Sequence edits in a nanobody designed against a Vibrio HicB antitoxin

The target was a type II toxin-antitoxin system HicB family antitoxin from Vibrio.

Target sequence: MKIRFPIAIERGNANEVWGVVVPELVGCYSAGDSYDDALVMAKEAIETMCEVLNEEGKDIPEPSRIDDHIDGPDWSGWLWAYVEIET

Starting nanobody, numbered sequentially along the chain: QVQLQESGGGLVQAGGSLRLSCTVSGRLSIAAAMGWFRQAAGKGREFVAAMLWNFGGTYHTDSVKGRFTISKDSAKNTMYLQMNSLKPEDTAVYYCAHKNGIIRLSSPEEYVNWGQGTQVTVSS

Co-folded model of the target and the binder:
């Protein structure tokens, strides 16, 4: 089953990591060495979190949309993307 | 507006322990990070430790690893710094601070809210 989560990305400087959080998945964060690497790292972090939830018998949260968040006060200056996983 | 208040500082012998508290008033963002910094006389603010409020990551500067532990009590909206095996070089004013974001946690200029500080003095 394919699920697509919005991720919020904190822009890094030239030699800094790019931070990623997943609004629906508290405790799910990652970092990458570039924008593209941040997407790869986020996919892996989300997959790991979903495996843990399944093993614990918990539901995977229903994904939101970027539009649900992007104008909120928490996210000024953050970048947004969708990351798709197979569960 | 986020407001921060430190407590728990004092005078302690080398090898002793203290626990600092930082009480948070106001709303923290989902991506909030909280940090501890310290300032010895005549020096700038030095990073000690930080945590991601909702995402669980914790970080400590090398000189305090194994001795200091950052933690929180979400019900009390309070961050702690447990300081064990204290050394005279730990003597400083300790500040808690808040930022929105999960990177650049050791950079004091990234933090937008600061407490007034609590003095920690470690005698030899």
């Amino acid at each position: 089953m394919k699920i697509r989560f919005p991720i919020a990305i904190e822009r890094g400087n030239a030699n800094e990591v790019w931070g990623v959080v997943v609004p629906e998945l508290v405790g799910c964060y990652s970092a990458g060495d570039s924008y593209d690497d941040a997407l790869v790292m986020a996919k892996e972090a989300i997959e790991t979190m979903c495996e843990v939830l399944n093993e614990e018998g918990k539901d995977i949260p229903e994904p939101s949309r970027i539009d649900d968040h992007i104008d909120g006060p928490d996210w000024s200056g953050w970048l947004w993307a969708y990351v798709e996983i197979e569960t | 507006q986020v407001q921060l208040q430190e407590s728990g500082g004092g005078l302690v012998q080398a090898g002793g322990s203290l626990r600092l508290s930082c009480t948070v008033s106001g709303r923290l963002s989902i991506a909030a990070a909280m940090g501890w910094f310290r300032q010895a006389a005549g020096k700038g603010r030095e990073f000690v430790a930080a945590m991601l409020w909702n995402f669980g990551g914790t970080y400590h500067t090398d000189s305090v690893k194994g001795r200091f532990t950052i933690s929180k009590d979400s019900a009390k909206n309070t961050m702690y710094l447990q300081m064990n095996s204290l050394k005279p070089e730990d003597t400083a004013v300790y500040y808690c601070a808040h930022k929105n974001g999960i990177i650049r946690l050791s950079s004091p200029e990234e933090y937008v809210n600061w407490g007034q500080g609590t003095q920690v003095t470690v005698s030899s």

All structures and changes in binding were computed predictions, and none was confirmed by measurement.

Variant 1. I102L edited the binder's CDR3, where Ile102 made a backbone hydrogen bond to target Glu10 and lay against Gly19, Val20 and Val21 in a target strand. Introducing it brought a predicted decline in binding relative to the starting design. The variant could not be placed reliably on the target, so a need for isoleucine's particular branching was only an inference.

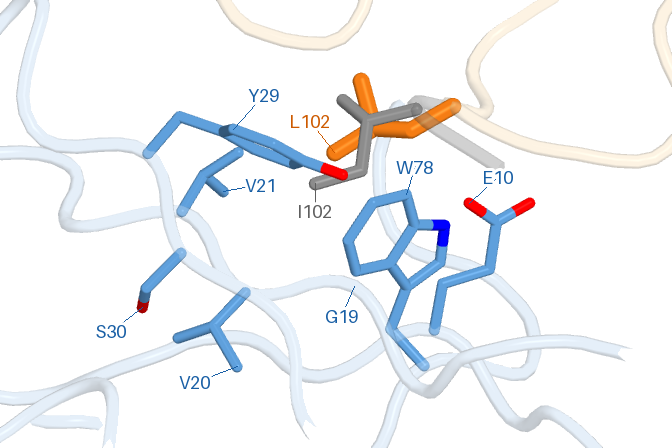
I102L is shown with the old side chain in gray, the new one in orange and target residues, including Glu10, Gly19, Val20 and Val21, in blue. Dashes in these pictures mark polar contacts in a single prediction; the discussion ignores those that don't recur across predictions.

Variant 2. I103Q replaced the binder's Ile103, which hydrogen-bonded through its backbone to target Glu10 and rested on target Glu10 and Val17. Predicted binding deteriorated after this edit. No dependable structure emerged, but flexible, polar glutamine may have covered the target valine less well than a compact hydrocarbon.

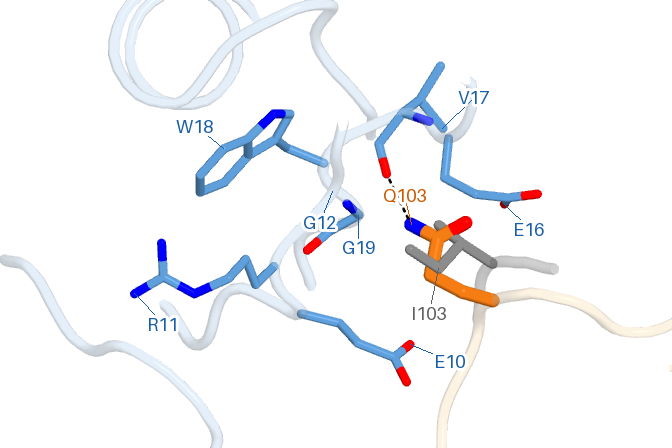
I103Q is shown with target Glu10, Val17 and Gly19.

Variant 3. I102L/I103L changed both binder isoleucines, which together spanned target Glu10, Val17 and Gly19 to Val21. This variant was expected to bind far less tightly than the working design, still the starting sequence. Its position on the target was uncertain. Losing adjacent beta-branched residues, which favor an extended backbone, may have disturbed the hydrogen bonds to target Glu10.

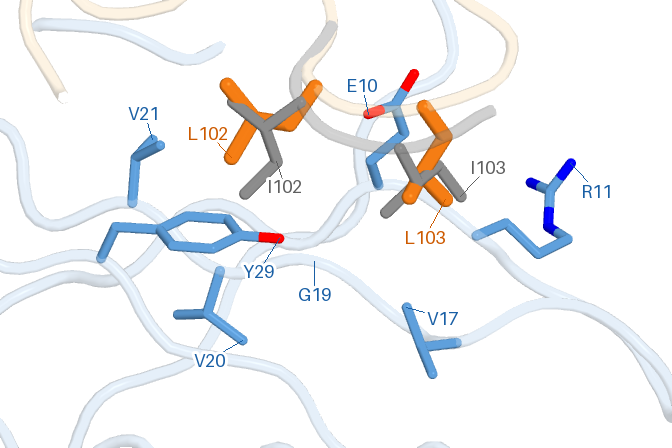
I102L/I103L is shown with target Glu10, Val17 and Gly19 to Val21.

Variant 4. G101R put arginine in place of the binder's Gly101, which only grazed target Glu10 and Trp78. As modeled, the edit appeared to impair binding. No reliable contacts could be assigned. Despite the nearby negative charge, the loop may have needed glycine's small size or backbone freedom.

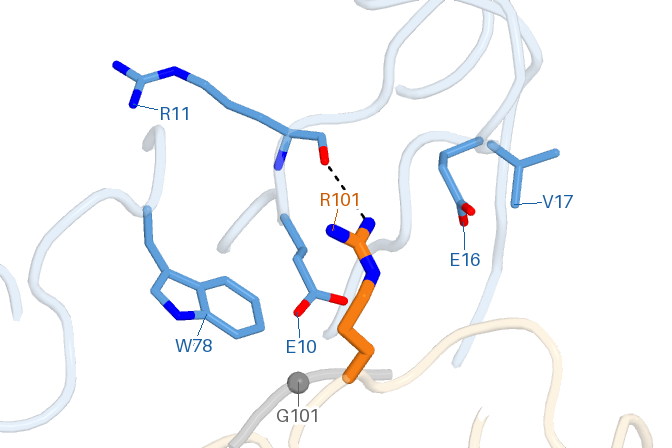
G101R is shown with target Glu10, Glu16 and Trp78.

Variant 5. I103E placed an acid where the binder's Ile103 met target Glu10 and Val17. Given this edit, expected binding was greatly diminished. The binding geometry remained unresolved, although repulsion from target Glu10 and Glu16 could explain why glutamate fared worse than the similarly sized, neutral glutamine.

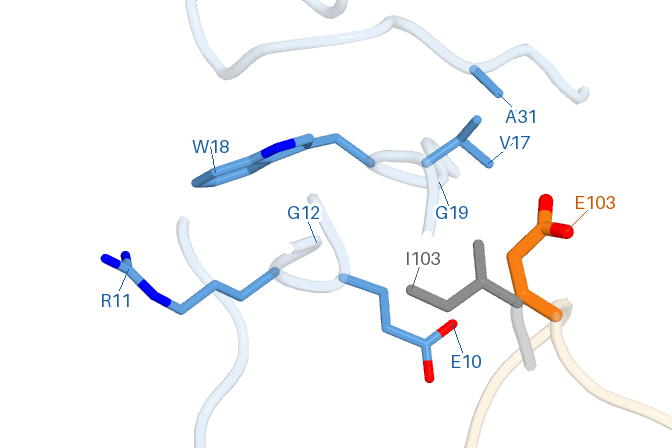
I103E is shown with target Glu10, Arg11 and Val17.

Variant 6. G57D/G101Y replaced the binder's Gly57, in CDR2 at the fringe of target Tyr29, and its Gly101, in light contact with target Glu10 and Trp78. Introducing the pair produced a steep predicted decline in binding. The complex could not be modeled with confidence. Crowding at binder position 101 would fit the G101R result, but the effects of these edits could not be separated.

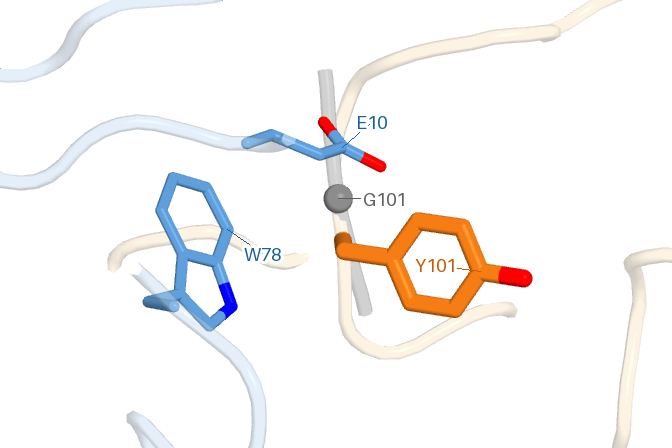
G101Y is shown with target Glu10 and Trp78, with the variant laid onto the earlier design's pose.

Variant 7. I103V shortened the binder side chain lying against target Glu10 and Val17. Predicted binding improved, and the edit entered the working design. Val103 kept those contacts and the backbone hydrogen bond, and also touched target Gly19. The binder's Arg104 gained a hydrogen bond to the backbone of target Val17, although its Glu110 came near the like-charged target Glu10. A smaller residue that remained nonpolar and beta-branched probably let the loop settle closer.

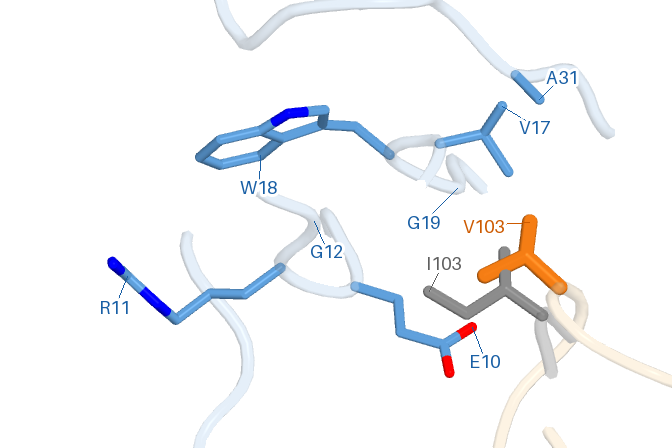
I103V is shown with target Glu10, Val17 and Gly19.

Variant 8. R27T/S29D altered the binder's CDR1, where Arg27 formed a salt bridge with target Asp74 and Ser29 leaned on the same residue. The variant was predicted to bind less tightly than the working design. Thr27 made no lasting contact, Asp29 sat close to target Asp74, and the binder's Val103 left target Gly19. Trading charge attraction for repulsion was the likely cost, though neither edit was tested alone.

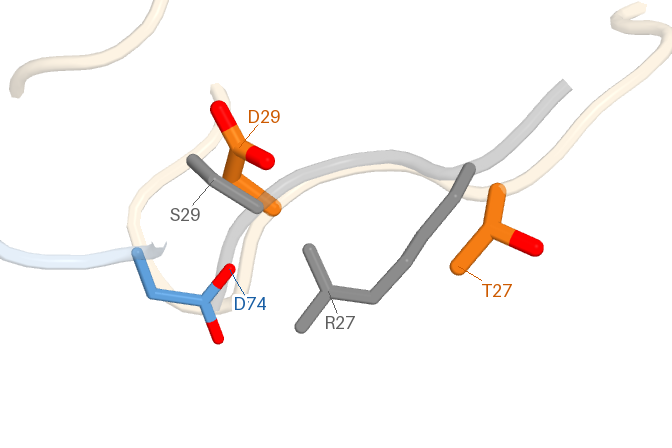
R27T/S29D is shown with target Asp74.

Variant 9. R104Y replaced the binder's Arg104, which formed salt bridges with target Glu10 and Glu16 and hydrogen bonds to the target backbone at Arg11 and Val17. In the model, this appeared to weaken binding. Tyr104 lay against target Val17 and kept that hydrogen bond, but the other bonds disappeared, as did the contact of binder Val103 with target Gly19. A neutral ring presumably suited this acidic patch less well.

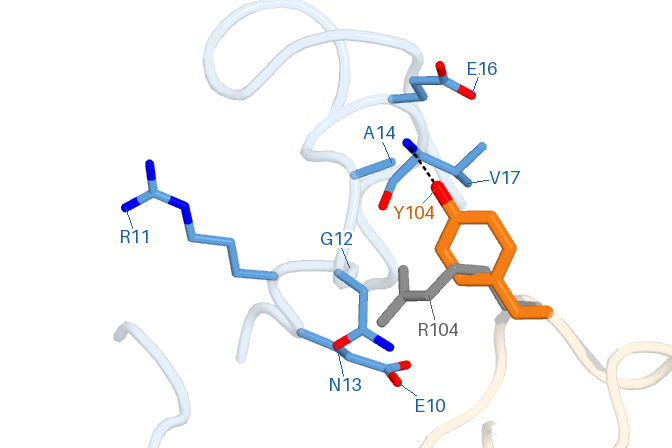
R104Y is shown with target Glu10, Arg11, Glu16 and Val17.

Variant 10. I30F enlarged the binder's Ile30, a CDR1 residue touching target Asp74 and Trp75. With this edit, the model anticipated improved binding, and it was carried forward alongside I103V. Phe30 reached target Val21, Val22, Pro23 and Val26, stayed against target Trp75, and made a backbone hydrogen bond to target Asp74. The binder's Ala31 and Asn100 gained contacts with target Val21 and Trp78, respectively. The ring seemed to fill a hydrophobic hollow beyond isoleucine's reach.

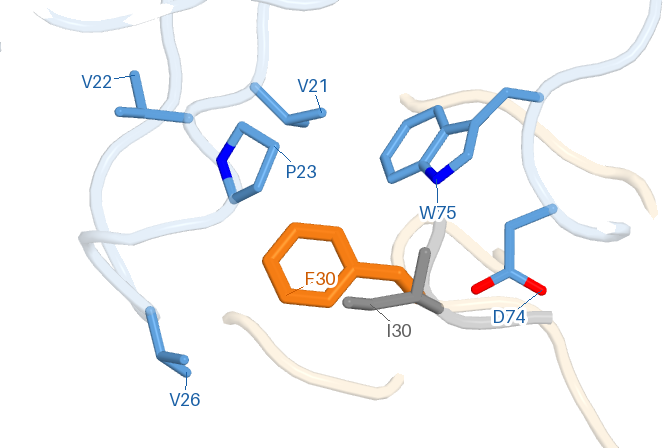
I30F is shown with target Val21, Val22, Pro23, Val26 and Trp75.

Variant 11. S29R/V103H changed the binder's Ser29, beside target Asp74, and its Val103, against target Glu10, Val17 and Gly19. Introducing both caused a large fall in predicted binding. The nanobody docked differently: its Arg29 paired with target Glu10 and Glu16, at the site its Arg104 had occupied, and its His103 had no stable contact. The new salt bridges apparently did not compensate for displacing CDR3, and either edit could have driven the move.

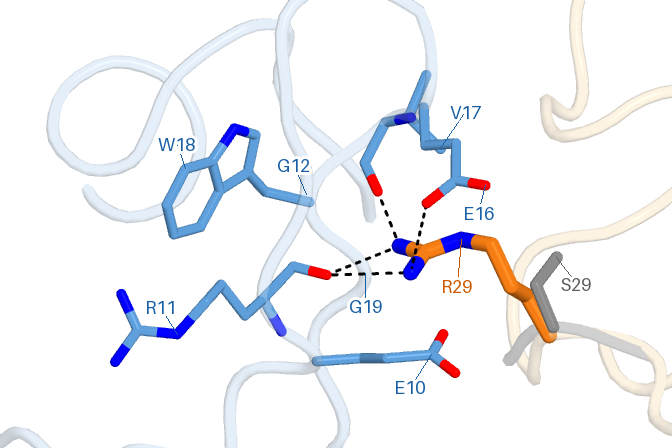
S29R is shown with target Glu10, Arg11, Glu16 and Val17, with the old binder laid onto the new pose.

Variant 12. F55Q/G57S edited the binder's CDR2, where Phe55 covered target Val21, Gly27 and Tyr29, and binder Gly57 scarcely reached that tyrosine. Computed binding improved, and both edits joined the working design. Gln55 gave up target Val21 but kept the other contacts and hydrogen-bonded to the backbone of target Val26. Ser57 lay against target Tyr29 and hydrogen-bonded to it. These polar bonds plausibly produced the gain, which could not be assigned to either edit alone.

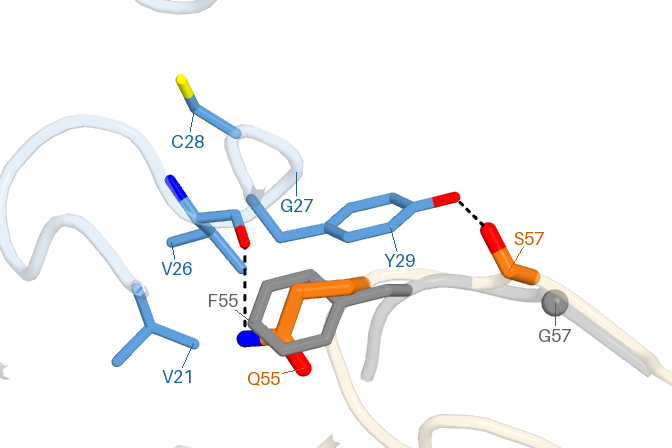
F55Q/G57S is shown with target Val26, Gly27 and Tyr29.

Variant 13. I102L was made again, now in a working design whose Ile102 touched target Tyr29 as well as target Gly19 to Val21. The variant was expected to bind less tightly. Leu102 preserved these contacts and the backbone bond to target Glu10, and also reached target Trp78, but binder Arg104 lost its hydrogen bond to target Val17. The altered branching may have nudged the loop out of its preferred position.

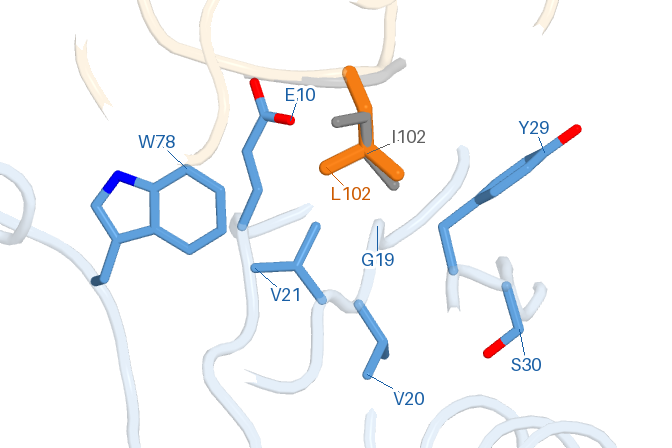
I102L is shown with target Gly19 to Val21, Tyr29 and Trp78.

Variant 14. Q55F/V103N replaced the binder's Gln55, bonded to the backbone of target Val26, and its Val103, then resting on target Glu10 and Val17. The modeled combination appeared to impair binding severely. Phe55 exchanged the hydrogen bond for contact with target Val21 and Cys28, while Asn103 bonded to the backbone of target Val17 but no longer packed against that residue. Other losses included the salt bridge from binder Lys99 to target Glu10. A penalty for polarity at binder position 103 would match earlier variants, but the reversion may have contributed.

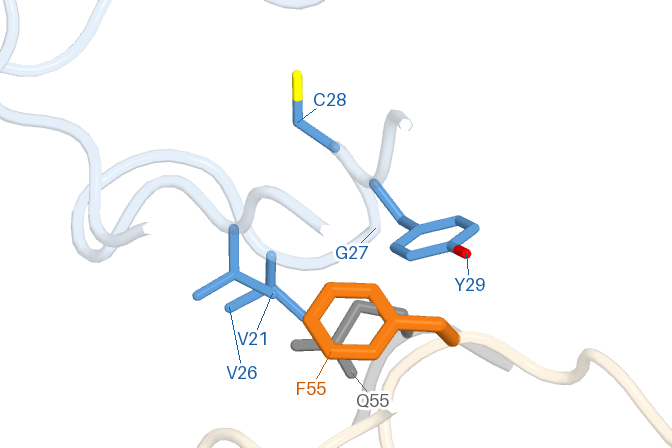
Q55F is shown with target Val21 and Val26 to Tyr29.

Variant 15. I102F put an aromatic ring where the binder's Ile102 met target Gly19 to Val21 and Tyr29. Given this edit, predicted binding was sharply diminished. Phe102 lost target Val20, and CDR1 rearranged, with binder Arg27, Phe30 and Ala31 parting from target Asp74, Val26 and Trp78, respectively. The ring was probably too bulky, and new CDR1 contacts with target Trp75 did not offset the disruption.

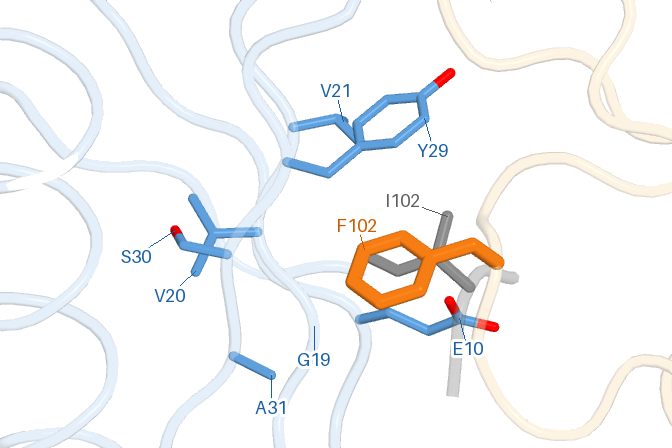
I102F is shown with target Gly19 to Val21 and Tyr29.

Variant 16. R104E reversed the charge of the binder residue that bridged target Glu10 and Glu16. Introducing it led to a decline in computed binding. Glu104 lost the salt bridges and instead lay against target Gly12 and Asn13, hydrogen-bonding to the latter's backbone. Together with R104Y, this suggested that the acidic patch favored a positive partner.

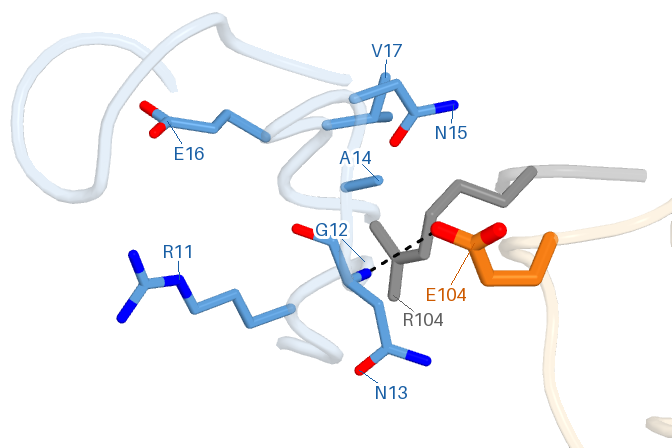
R104E is shown with target Gly12, Asn13 and Glu16.

Variant 17. S29Y/E110S changed the binder's Ser29, next to target Asp74, and its Glu110, near the like charge of target Glu10. Predicted binding deteriorated markedly. The nanobody shifted, with its Tyr29 meeting target Pro23, His69 and Trp75 and its Ser110 hardly reaching target Glu10. Despite further new contacts, binder Arg27 lost its salt bridge, and binder Phe30 and Ala31 lost some packing. Bulk at binder position 29 may have forced the shift, but the effect of E110S alone remained unknown.

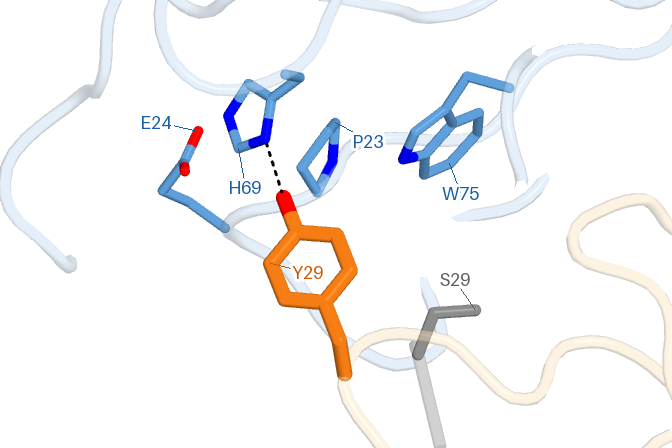
S29Y is shown with target Pro23, His69 and Trp75, with the old binder laid onto the new pose.

Variant 18. S57N replaced the binder serine that touched and hydrogen-bonded to target Tyr29. The variant was expected to bind about as well as the working design, which was retained. Asn57 kept the contact without the hydrogen bond, suggesting that this bond was dispensable. Elsewhere, new packing against target Trp75 and Trp78 accompanied losses that included the salt bridge of binder Lys99. The contacts did not explain why these changes balanced.

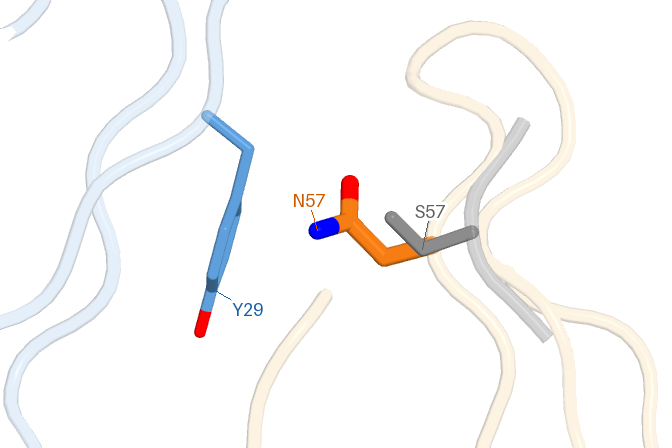
S57N is shown with target Tyr29.

The best design was variant 12, which carried I30F/F55Q/G57S/I103V. It had a confidently modeled interface and was predicted to bind far better than the starting nanobody.

Final sequence: QVQLQESGGGLVQAGGSLRLSCTVSGRLSFAAAMGWFRQAAGKGREFVAAMLWNQGSTYHTDSVKGRFTISKDSAKNTMYLQMNSLKPEDTAVYYCAHKNGIVRLSSPEEYVNWGQGTQVTVSS

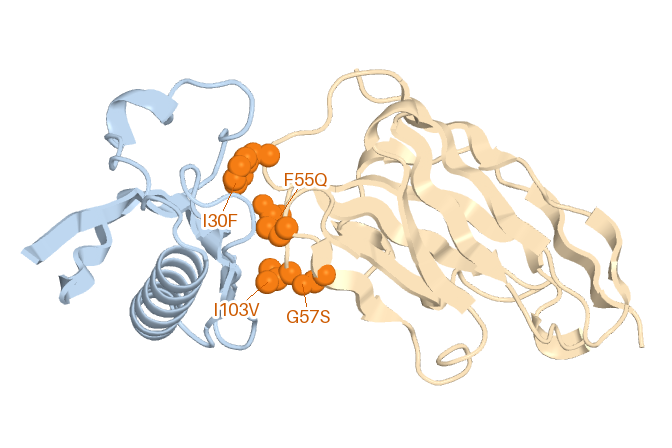
The whole final complex is shown with the target in pale blue, the binder in pale orange and the side chains that differ from the start as orange spheres.

In the binder's CDR3, the predictions favored glycine at 101, isoleucine at 102 and valine at 103. The compact, beta-branched pair lay on the target surface from Val17 to Val21 while their backbone bonded to target Glu10. Arginine was preferred at binder position 104, where it could engage both the charges of target Glu10 and Glu16 and the neighboring backbone.

In CDR1, the predictions favored phenylalanine at 30 for the hydrophobic patch around target Val21, Pro23 and Trp75. Binder Arg27 and a small, neutral residue at 29 appeared to suit target Asp74, although these positions were edited only in combinations. In CDR2, glutamine at 55 together with serine or asparagine at 57 suited the target's Val26 backbone and Tyr29.

The predictions argued against large residues at binder position 101, leucine or phenylalanine at 102, polar or acidic residues at 103, and loss of the positive charge at 104. Variants that added acids beside the target's acids, or carried bulky residues at binder position 29, also fared poorly. New contacts tended to improve predicted binding only when the rest of the interface stayed in place.